The target is a YwqK family antitoxin from a toxin-antitoxin system of Elusimicrobiota.

Target sequence: MVDIVRKTTSLNDPLHVGFVRTYYVDGKEVYSETLDKNLDIEKHSGTMPDGTVKEFFENGKLYFECEFKNGQRNGACKIYFDNGKVSIEKFYENGMLQGKARVFHPTGRLYKEFSYVDDIQDGKQVKYYPDGKVLETAEYKKGYLNGICKVYTPDGDLRSECTYKNDKIVGDKIIYHPNGTIALISPHKDGKPHGVTKKFSETGELIEEWFFEDGILTLKKVH

Starting minibinder sequence: MKEKIENPLKEMFNMDIEDKELQELIDEFLNGKINFKEFAFQLQLLGRKKGKKFSAEELELTFK

The predicted pose of the binder on its target:
């Protein structure tokens, strides 16, 4: 495995907008690729070697590090903030994203964690507050929200929960008061509010009913 | 709303949220004049112009 240096140059030509990535081994260019605005390769020259690709900030600190094999990402792949801490952590097998992908705050604390199988999001997704407490959890299957989603307050209390099936809310969406009792319970059908949404006081009293038909509020009762 | 775009740009990518060019770009995205891929591309160009280096990968996962 060889050390490969990558440099990225933006294209500022009014007729050609994109990037050029140039790859060097021992200071000698071995591969280059021209990317369009969607980061799709428009053209290339040379041969991408097997090894660890690194790219640096202008100040010489590590910006990007990724293992390559057979012209594909294969192994750990990391992007760094200019303070030296990891920004993105991913893992690839034969060019496909596998396992956990992590996003970090510049402080080094975990911000988001995703789960992948063969480039497709599958499994648990978690988002965190800056102090490391959980902000949100969600479940994915084959690229779609599917399962329980929970949102928490900064103090760690459950704020809301719902269930998804293929990216659509089903059943009740529930919002909680800070004291843990139900504040709002909202039935959903086909991803839309349906039936009667009930609003409760902190002491459990029903204070409002909102009537929905096919996602449209038709009547609001105040008790 | 606009804060959900501005806060990560400030906190994660150290962008100046009072910059006119950035504000115009955010407005174009929020008004639907450009999609997220075009927004991310233009953010990378603007970032490089301002001495900031970040990737579309970072933007995509941060805002996903």
């Amino acid at each position: 495995m060889v050390d490969i240096v990558r440099k990225t140059t933006s294209l500022n030509d009014p007729l050609h907008v994109g990037f050029v990535r140039t790859y060097y081994v021992d200071g000698k260019e071995v591969y280059s690729e021209t990317l369009d605005k969607n980061l799709d390769i428009e053209k290339h020259s040379g041969t991408m070697p097997d090894g660890t690709v690194k790219e640096f900030f202008e100040n010489g600190k590590l910006y990007f590090e990724c293992e390559f094999k057979n012209g594909q990402r294969n192994g750990a792949c990391k992007i760094y903030f200019d303070n030296g801490k990891v920004s993105i952590e991913k893992f690839y097998e034969n060019g496909m994203l596998q396992g956990k992908a992590r996003v970090f705050h510049p402080t080094g604390r975990l911000y988001k964690e995703f789960s992948y199988v063969d480039d497709i999001q599958d499994g648990k997704q978690v988002k965190y507050y800056p102090d490391g407490k959980v902000l949100e959890t969600a479940e994915y299957k084959k690229g779609y929200l599917n399962g329980i989603c929970k949102v928490y307050t900064p103090d760690g209390d459950l704020r809301s929960e719902c269930t998804y099936k293929n990216d659509k809310i089903v059943g009740d969406k529930i919002i909680y008061h800070p004291n843990g009792t139900i504040a709002l319970i909202s039935p959903h059908k086909d991803g839309k509010p349906h039936g009667v949404t009930k609003k409760f006081s902190e002491t459990g009293e029903l204070i409002e009913e909102w009537f929905f038909e096919d996602g449209i509020l038709t009547l609001k009762k105040v008790h | 709303m606009k804060e959900k775009i501005e806060n990560p740009l400030k906190e994660m990518f150290n962008m100046d949220i009072e910059d006119k060019e950035l504000q115009e770009l955010i407005d174009e995205f929020l008004n639907g004049k450009i999609n997220f891929k075009e927004f991310a591309f233009q953010l990378q160009l603007l970032g490089r112009k301002k001495g900031k280096k970040f990737s579309a990968e970072e933007l995509e996962l941060t805002f996903k």

Every structure and every change in binding here is a computational prediction, with no measurement to confirm it.

## Step 1: F41Y and R48M

We begin with F41Y and R48M in the binder's third helix, a pair predicted to destabilize the complex severely. At the start, F41 lies against target V17, G18, F19 and K37, while R48 rests on target F19 and hydrogen-bonds to the backbone of target T8. With a hydroxyl added at one position and a charge removed at the other, the binder can no longer be placed reliably. This step alone cannot tell us which edit is responsible.

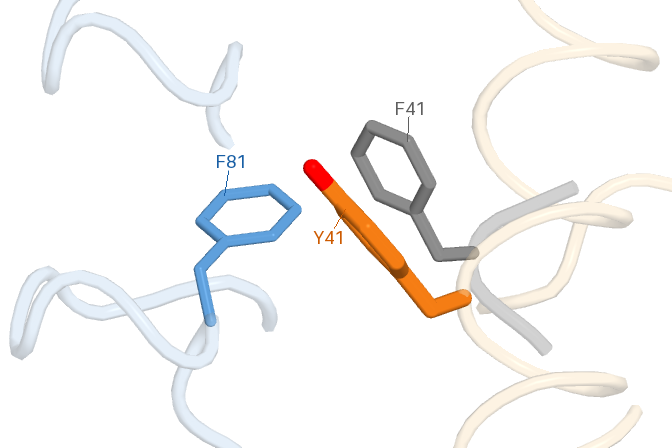
F41Y near target F81, with the old binder laid onto the new pose; the old side chain is gray, the new one orange and target residues blue. Only one of the repeated predictions is pictured each time, with dashes for its possible hydrogen bonds; the text goes by what most predictions agree on, which may be fewer bonds.

## Step 2: R48I

Back on the starting design, R48I is expected to reduce affinity. Isoleucine still leans on target F19, but its side chain cannot replace arginine's hydrogen bond to the target's T8 backbone. It also branches right beside the helix backbone, a shape that may fit poorly here. The start remains the running best.

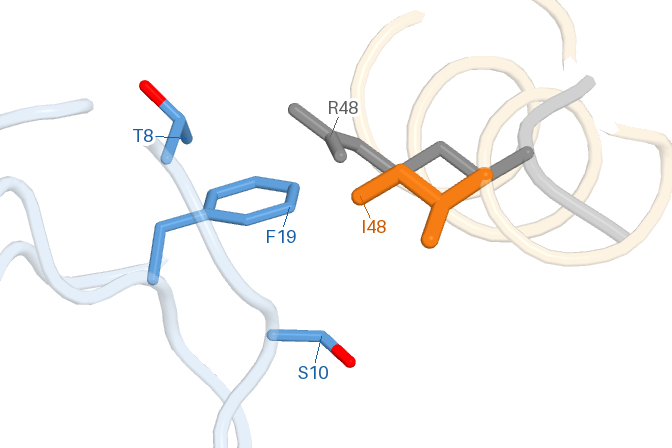
R48I beside target T8, S10 and F19.

## Step 3: Q44F and K53N

Together, Q44F and K53N are expected to reduce affinity sharply. Binder Q44, in helix 3, sits on target F19. Binder K53, in the following loop, lies along target F57 and Y63 and forms a salt bridge with target E55. Asparagine is too short and lacks the charge to reproduce that bridge, and phenylalanine adds bulk at 44. Either could matter, but no dependable bound structure emerges, and both are dropped.

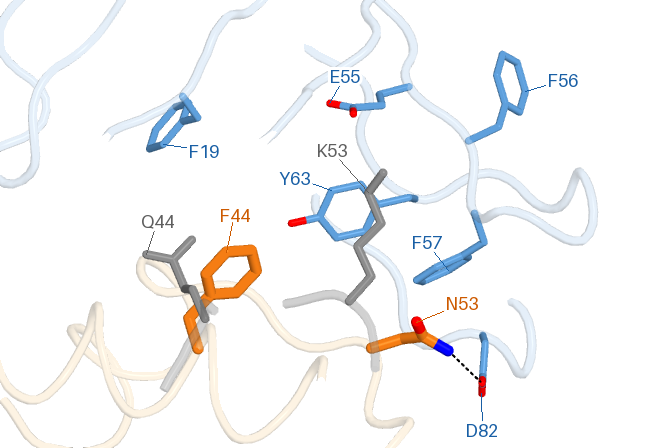
K53N and Q44F with target F19, E55, F56, F57, Y63 and D82.

## Step 4: R48Q

Next comes R48Q, which is predicted to stabilize the complex. Glutamine gives up the hydrogen bond to target T8 and only grazes target T8, T9, S10 and F19. Elsewhere, binder K37 now meets target N38, binder F41 reaches target L39, and binder K53 reaches target F56, although binder M12 leaves target H105. Perhaps a smaller, neutral side chain lets the surrounding interface settle more comfortably. We carry R48Q forward in the new running best.

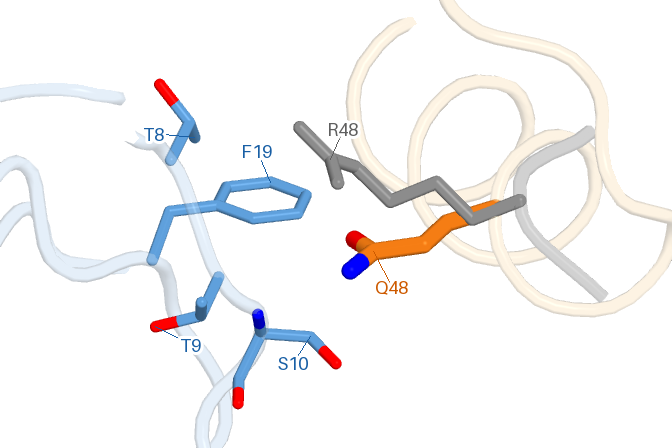
R48Q alongside target T8, T9, S10 and F19.

## Step 5: Q48M

With Q48M, predicted affinity is essentially unchanged. Methionine sits more firmly against target T9, S10 and F19, and binder M12 picks up target F81, yet the extra contact brings no clear benefit. We keep Q48.

Notice that this design differs from the one in step 1 only at position 41. Since methionine is tolerated at 48, that earlier loss points to F41Y.

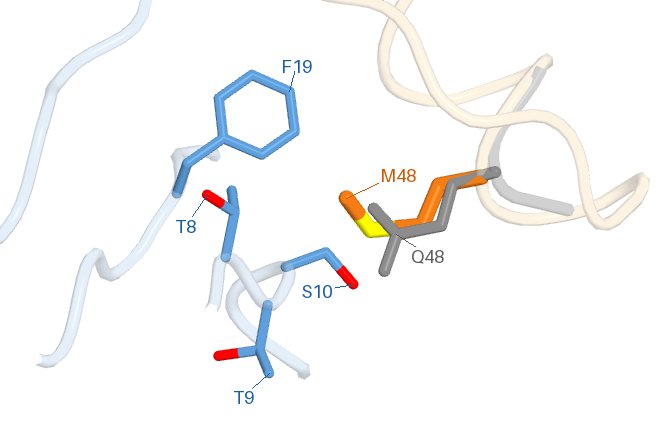
Q48M facing target T8, T9, S10 and F19.

## Step 6: K53Q and E57D

Combining K53Q in the loop with E57D in helix 4 is predicted to destabilize the complex greatly. Both original residues form salt bridges, K53 with target E55 and E57 with target R73 and K90. Glutamine removes the first charge, and aspartate holds the second on a shorter arm. Disrupted charge pairing is a plausible cause, though the new pose is too uncertain to check. Neither edit stays.

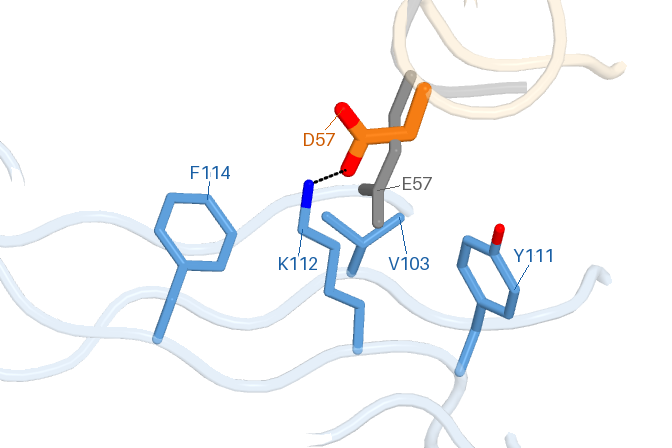
E57D with target V103, Y111, K112 and F114, the old binder superimposed on the new pose.

## Step 7: E38D and F41H

In helix 3, E38D and F41H are expected to reduce affinity by a wide margin. Binder E38 has no steady partner, whereas D38 forms a salt bridge with target K37, and binder Q48 gains a hydrogen bond to target S10.

Histidine at 41, however, loses target G18 and L39 while keeping V17, F19 and K37. Binder L45, K53 and L61 also slip off target F19, F56 and K90, respectively. The new polar bonds may be poor compensation for lost packing, although we cannot separate the edits. Both are discarded.

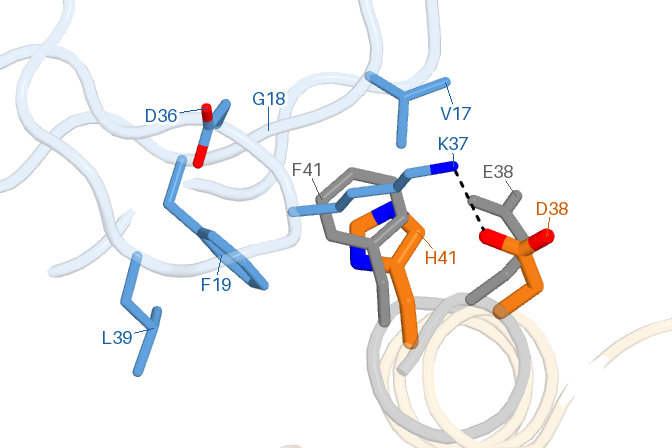
F41H and E38D among target V17, G18, F19, D36, K37 and L39.

## Step 8: Q48F

The single edit Q48F is predicted to destabilize the complex strongly. Where glutamine lightly brushes the target's T8 to S10 strand and F19, phenylalanine brings a broad, rigid ring, and the binder finds no convincing placement. The space probably suits a slimmer, more flexible side chain, so the running best stands.

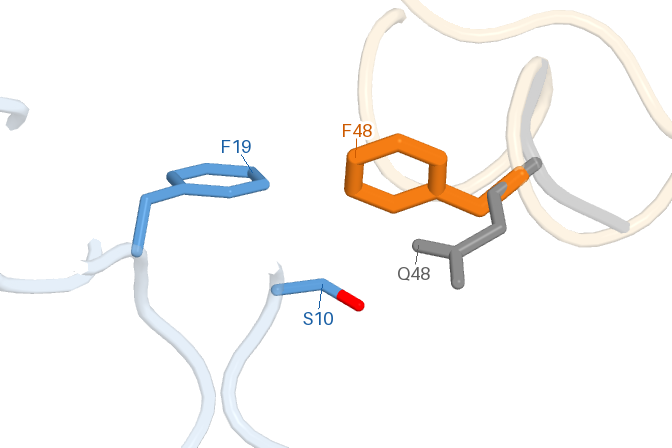
Q48F near target S10 and F19, with the old binder overlaid on the new pose.

## Step 9: F63L

Near the end of helix 4, F63L is expected to leave affinity about where it is. Both side chains only skim target K112, which may explain the indifference. Binder M12 regains target H105, while binder F41, L61 and K64 lose their packing against target L39, K90 and F114, respectively. These shifts have little net effect, and we keep F63.

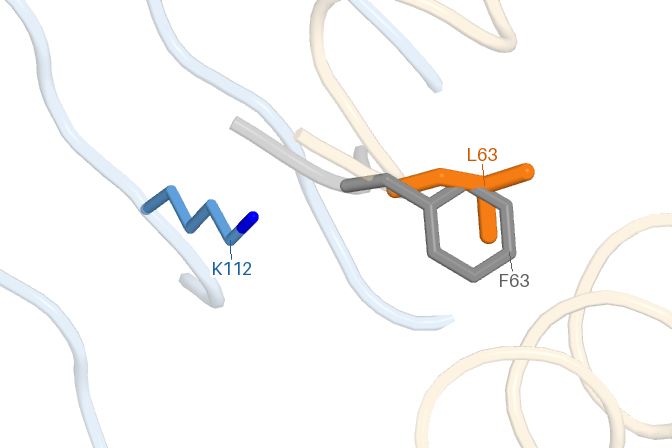
F63L next to target K112.

## Step 10: Q48L

Q48L is expected to reduce affinity substantially. Glutamine's light contact with the target strand and F19 gives way to a model with no trustworthy binding arrangement. Hydrophobicity alone is an unlikely cause, because methionine is tolerated. Shape fits the evidence better: leucine, isoleucine and phenylalanine all widen closer to the backbone than glutamine or methionine. Q48 stays.

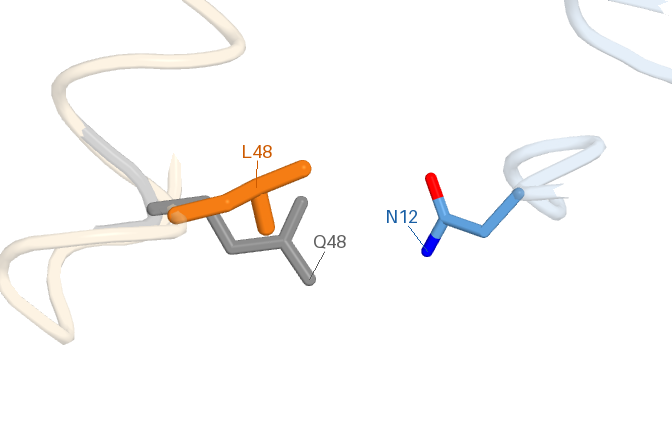
Q48L and target N12, with the old binder laid onto the new pose.

## Step 11: F41Y and E58K

Now F41Y comes with E58K, and the pair is predicted to destabilize the complex severely. Binder E58, in helix 4, hydrogen-bonds to target Y63 and lies against target I79 and I88. Lysine reverses its charge in the region of target R73 and K90, which could cause repulsion. But tyrosine on the target's V17 to F19 patch is already suspect, and no reliable pose helps divide the blame. We keep neither edit.

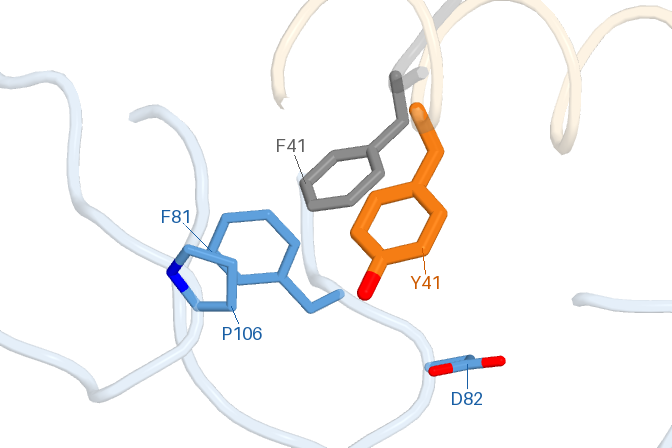
F41Y with target F81, D82 and P106, the old binder superimposed on the new pose.

## Step 12: F41K and Q48K

Two lysines in helix 3, F41K and Q48K, are expected to reduce affinity drastically. The first replaces the ring covering target V17, G18 and F19 with a positive charge, potentially close to target K37. The second restores a charge beside the target's T8 to S10 strand, where neutral glutamine outperforms arginine. Either may be costly, but the new contacts cannot be established. The running best is unchanged.

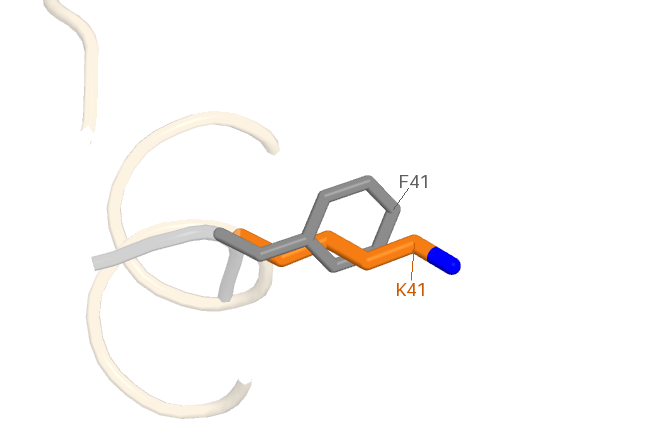
F41K with the old binder overlaid on the new pose and no target residue close enough to draw.

## Step 13: M12R and T62I

M12R in helix 1 and T62I in helix 4 are together expected to enhance affinity. Methionine rests on target Y111. Arginine instead lies against target F81 and hydrogen-bonds to target S87 and the backbone of target F104, a good use of a long chain with a polar tip.

Isoleucine at 62 keeps the backbone hydrogen bond to target K112 and adds a hydrophobic contact with target I88. Binder E58 loses its packing on target Y63 but retains the hydrogen bond. Either edit could supply the gain, and both enter the running best.

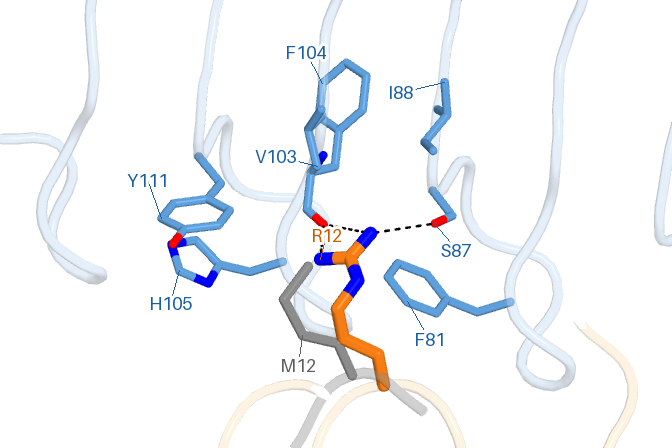
M12R among target F81, S87, I88, V103, F104, H105 and Y111.

## Step 14: F41L

On this new background, F41L is predicted to leave the complex about equally stable. Leucine loses target G18 but still covers target V17, F19 and K37. This suggests that the patch needs a sizeable nonpolar partner, which does not have to be aromatic. With no clear gain, F41 is retained.

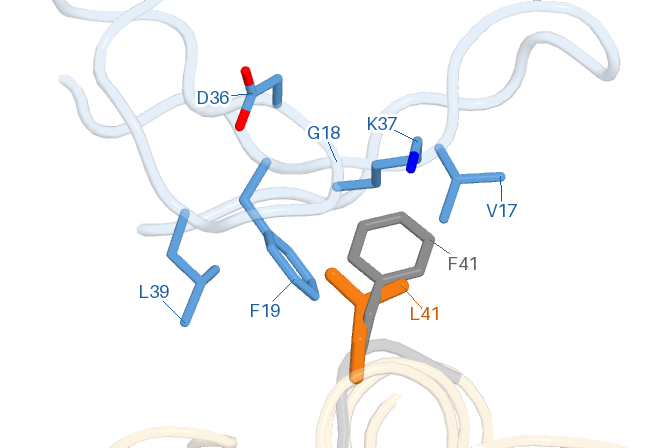
F41L beside target V17, G18, F19, D36, K37 and L39.

## Step 15: E58W

A large reduction in affinity is expected from E58W. Glutamate hydrogen-bonds to target Y63 and touches target I79. Tryptophan loses that bond and spreads across target F64, C77, K78, I79, I88 and K90. Binder R12 and L61 gain hydrogen bonds to target S87 and K112, respectively, but binder E57 loses its salt bridge to target K90, and binder K53 leaves target F56. The big ring seems to gain surface at the expense of well-placed polar interactions, and we keep E58.

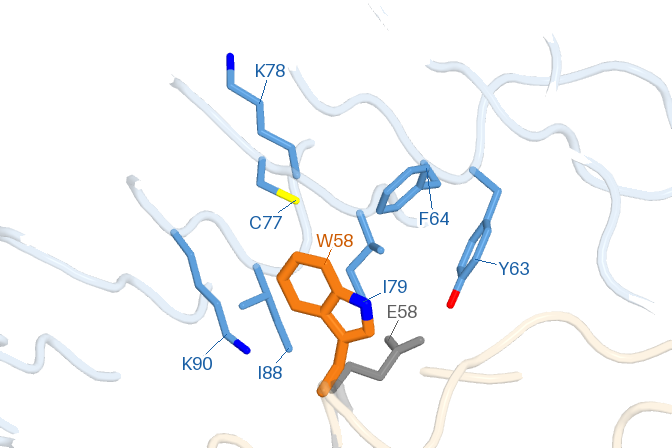
E58W with target Y63, F64, C77, K78, I79, I88 and K90.

## Step 16: E11V and F54Y

E11V in helix 1 and F54Y in the loop are predicted to destabilize the complex markedly. Binder E11 and F54 make only glancing contact with target P106 and Y63, respectively, yet the edited binder has no well-defined pose. The contacts do not explain this. An effect on the binder's own fold is possible, and both edits are set aside.

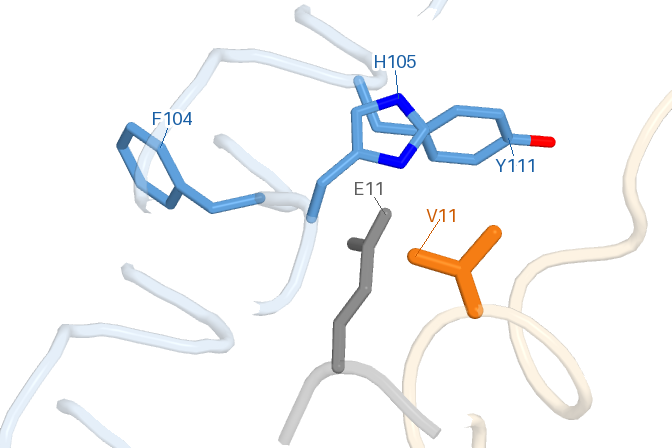
E11V near target F104, H105 and Y111, with the old binder laid onto the new pose.

## Step 17: I62M and K64L

At the binder's C-terminal end, I62M and K64L are expected to reduce affinity steeply. Methionine preserves the backbone hydrogen bond to target K112 but loses target I88. Binder K64 lies on target F114, hydrogen-bonds to target Q121 and holds target K112 through its backbone, whereas leucine merely brushes K112 and F114. Although binder E58 regains packing on target Y63, this end of the interface appears to loosen. Neither edit is carried forward.

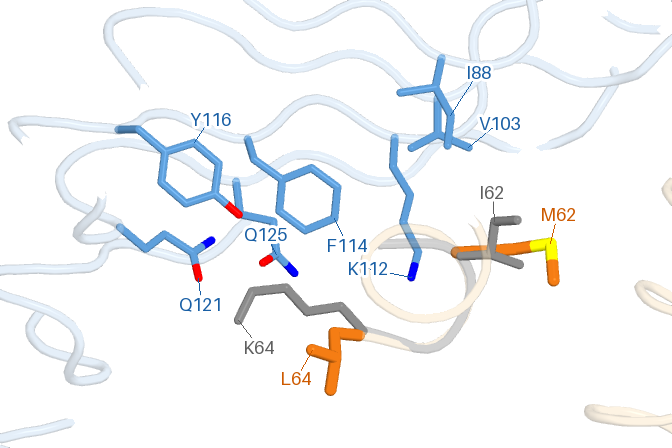
K64L and I62M with target I88, V103, K112, F114, Y116, Q121 and Q125.

## Step 18: K37Q and E58H

K37Q with E58H is predicted to destabilize the complex greatly. Binder K37, in helix 3, scarcely reaches target N38, while binder E58 engages target Y63 and I79. Histidine may be unable to preserve the glutamate's hydrogen bond, but with paired edits and an unreliable pose, that remains an inference. The running best stands.

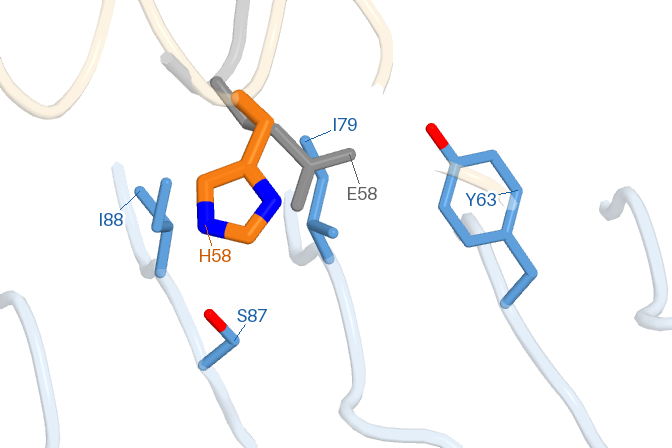
E58H beside target Y63, I79, S87 and I88.

## The final design and what the target wants

The overall best is the design from step 13, carrying M12R, R48Q and T62I. Its interface is modelled with confidence, and together these edits are expected to enhance affinity greatly over the start.

Final sequence: MKEKIENPLKERFNMDIEDKELQELIDEFLNGKINFKEFAFQLQLLGQKKGKKFSAEELELIFK

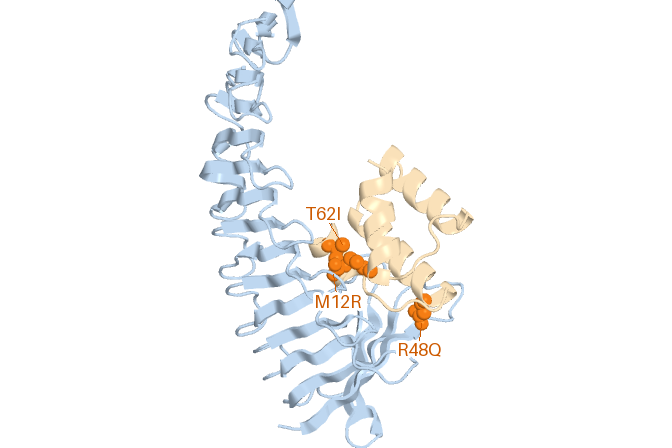
The whole final complex, with the target pale blue, the binder pale orange and side chains that differ from the start as orange spheres.

Around target F19, the predictions favor a nonpolar phenylalanine or leucine at binder position 41, supported by Q44 and L45. At 48 they favor a slender, neutral side chain, glutamine or methionine.

Across the middle, they favor keeping the polar partnerships: binder K53 with target E55, binder E57 with target R73 and K90, and binder E58 and the S55 backbone with target Y63. The evidence for 53 and 57 comes only from paired edits.

Further along, they favor the combination of arginine at 12, reaching target F81, S87 and F104, and isoleucine at 62, against target I88. Binder L61 and K64 cover target F114, while backbone hydrogen bonds from 62 and 64 hold target K112.

The predictions argue against tyrosine at 41, rings or early branching at 48, and tryptophan at 58. Less directly, they also disfavor histidine or lysine at 41 and 58, and added contact that comes at the cost of existing salt bridges and packing.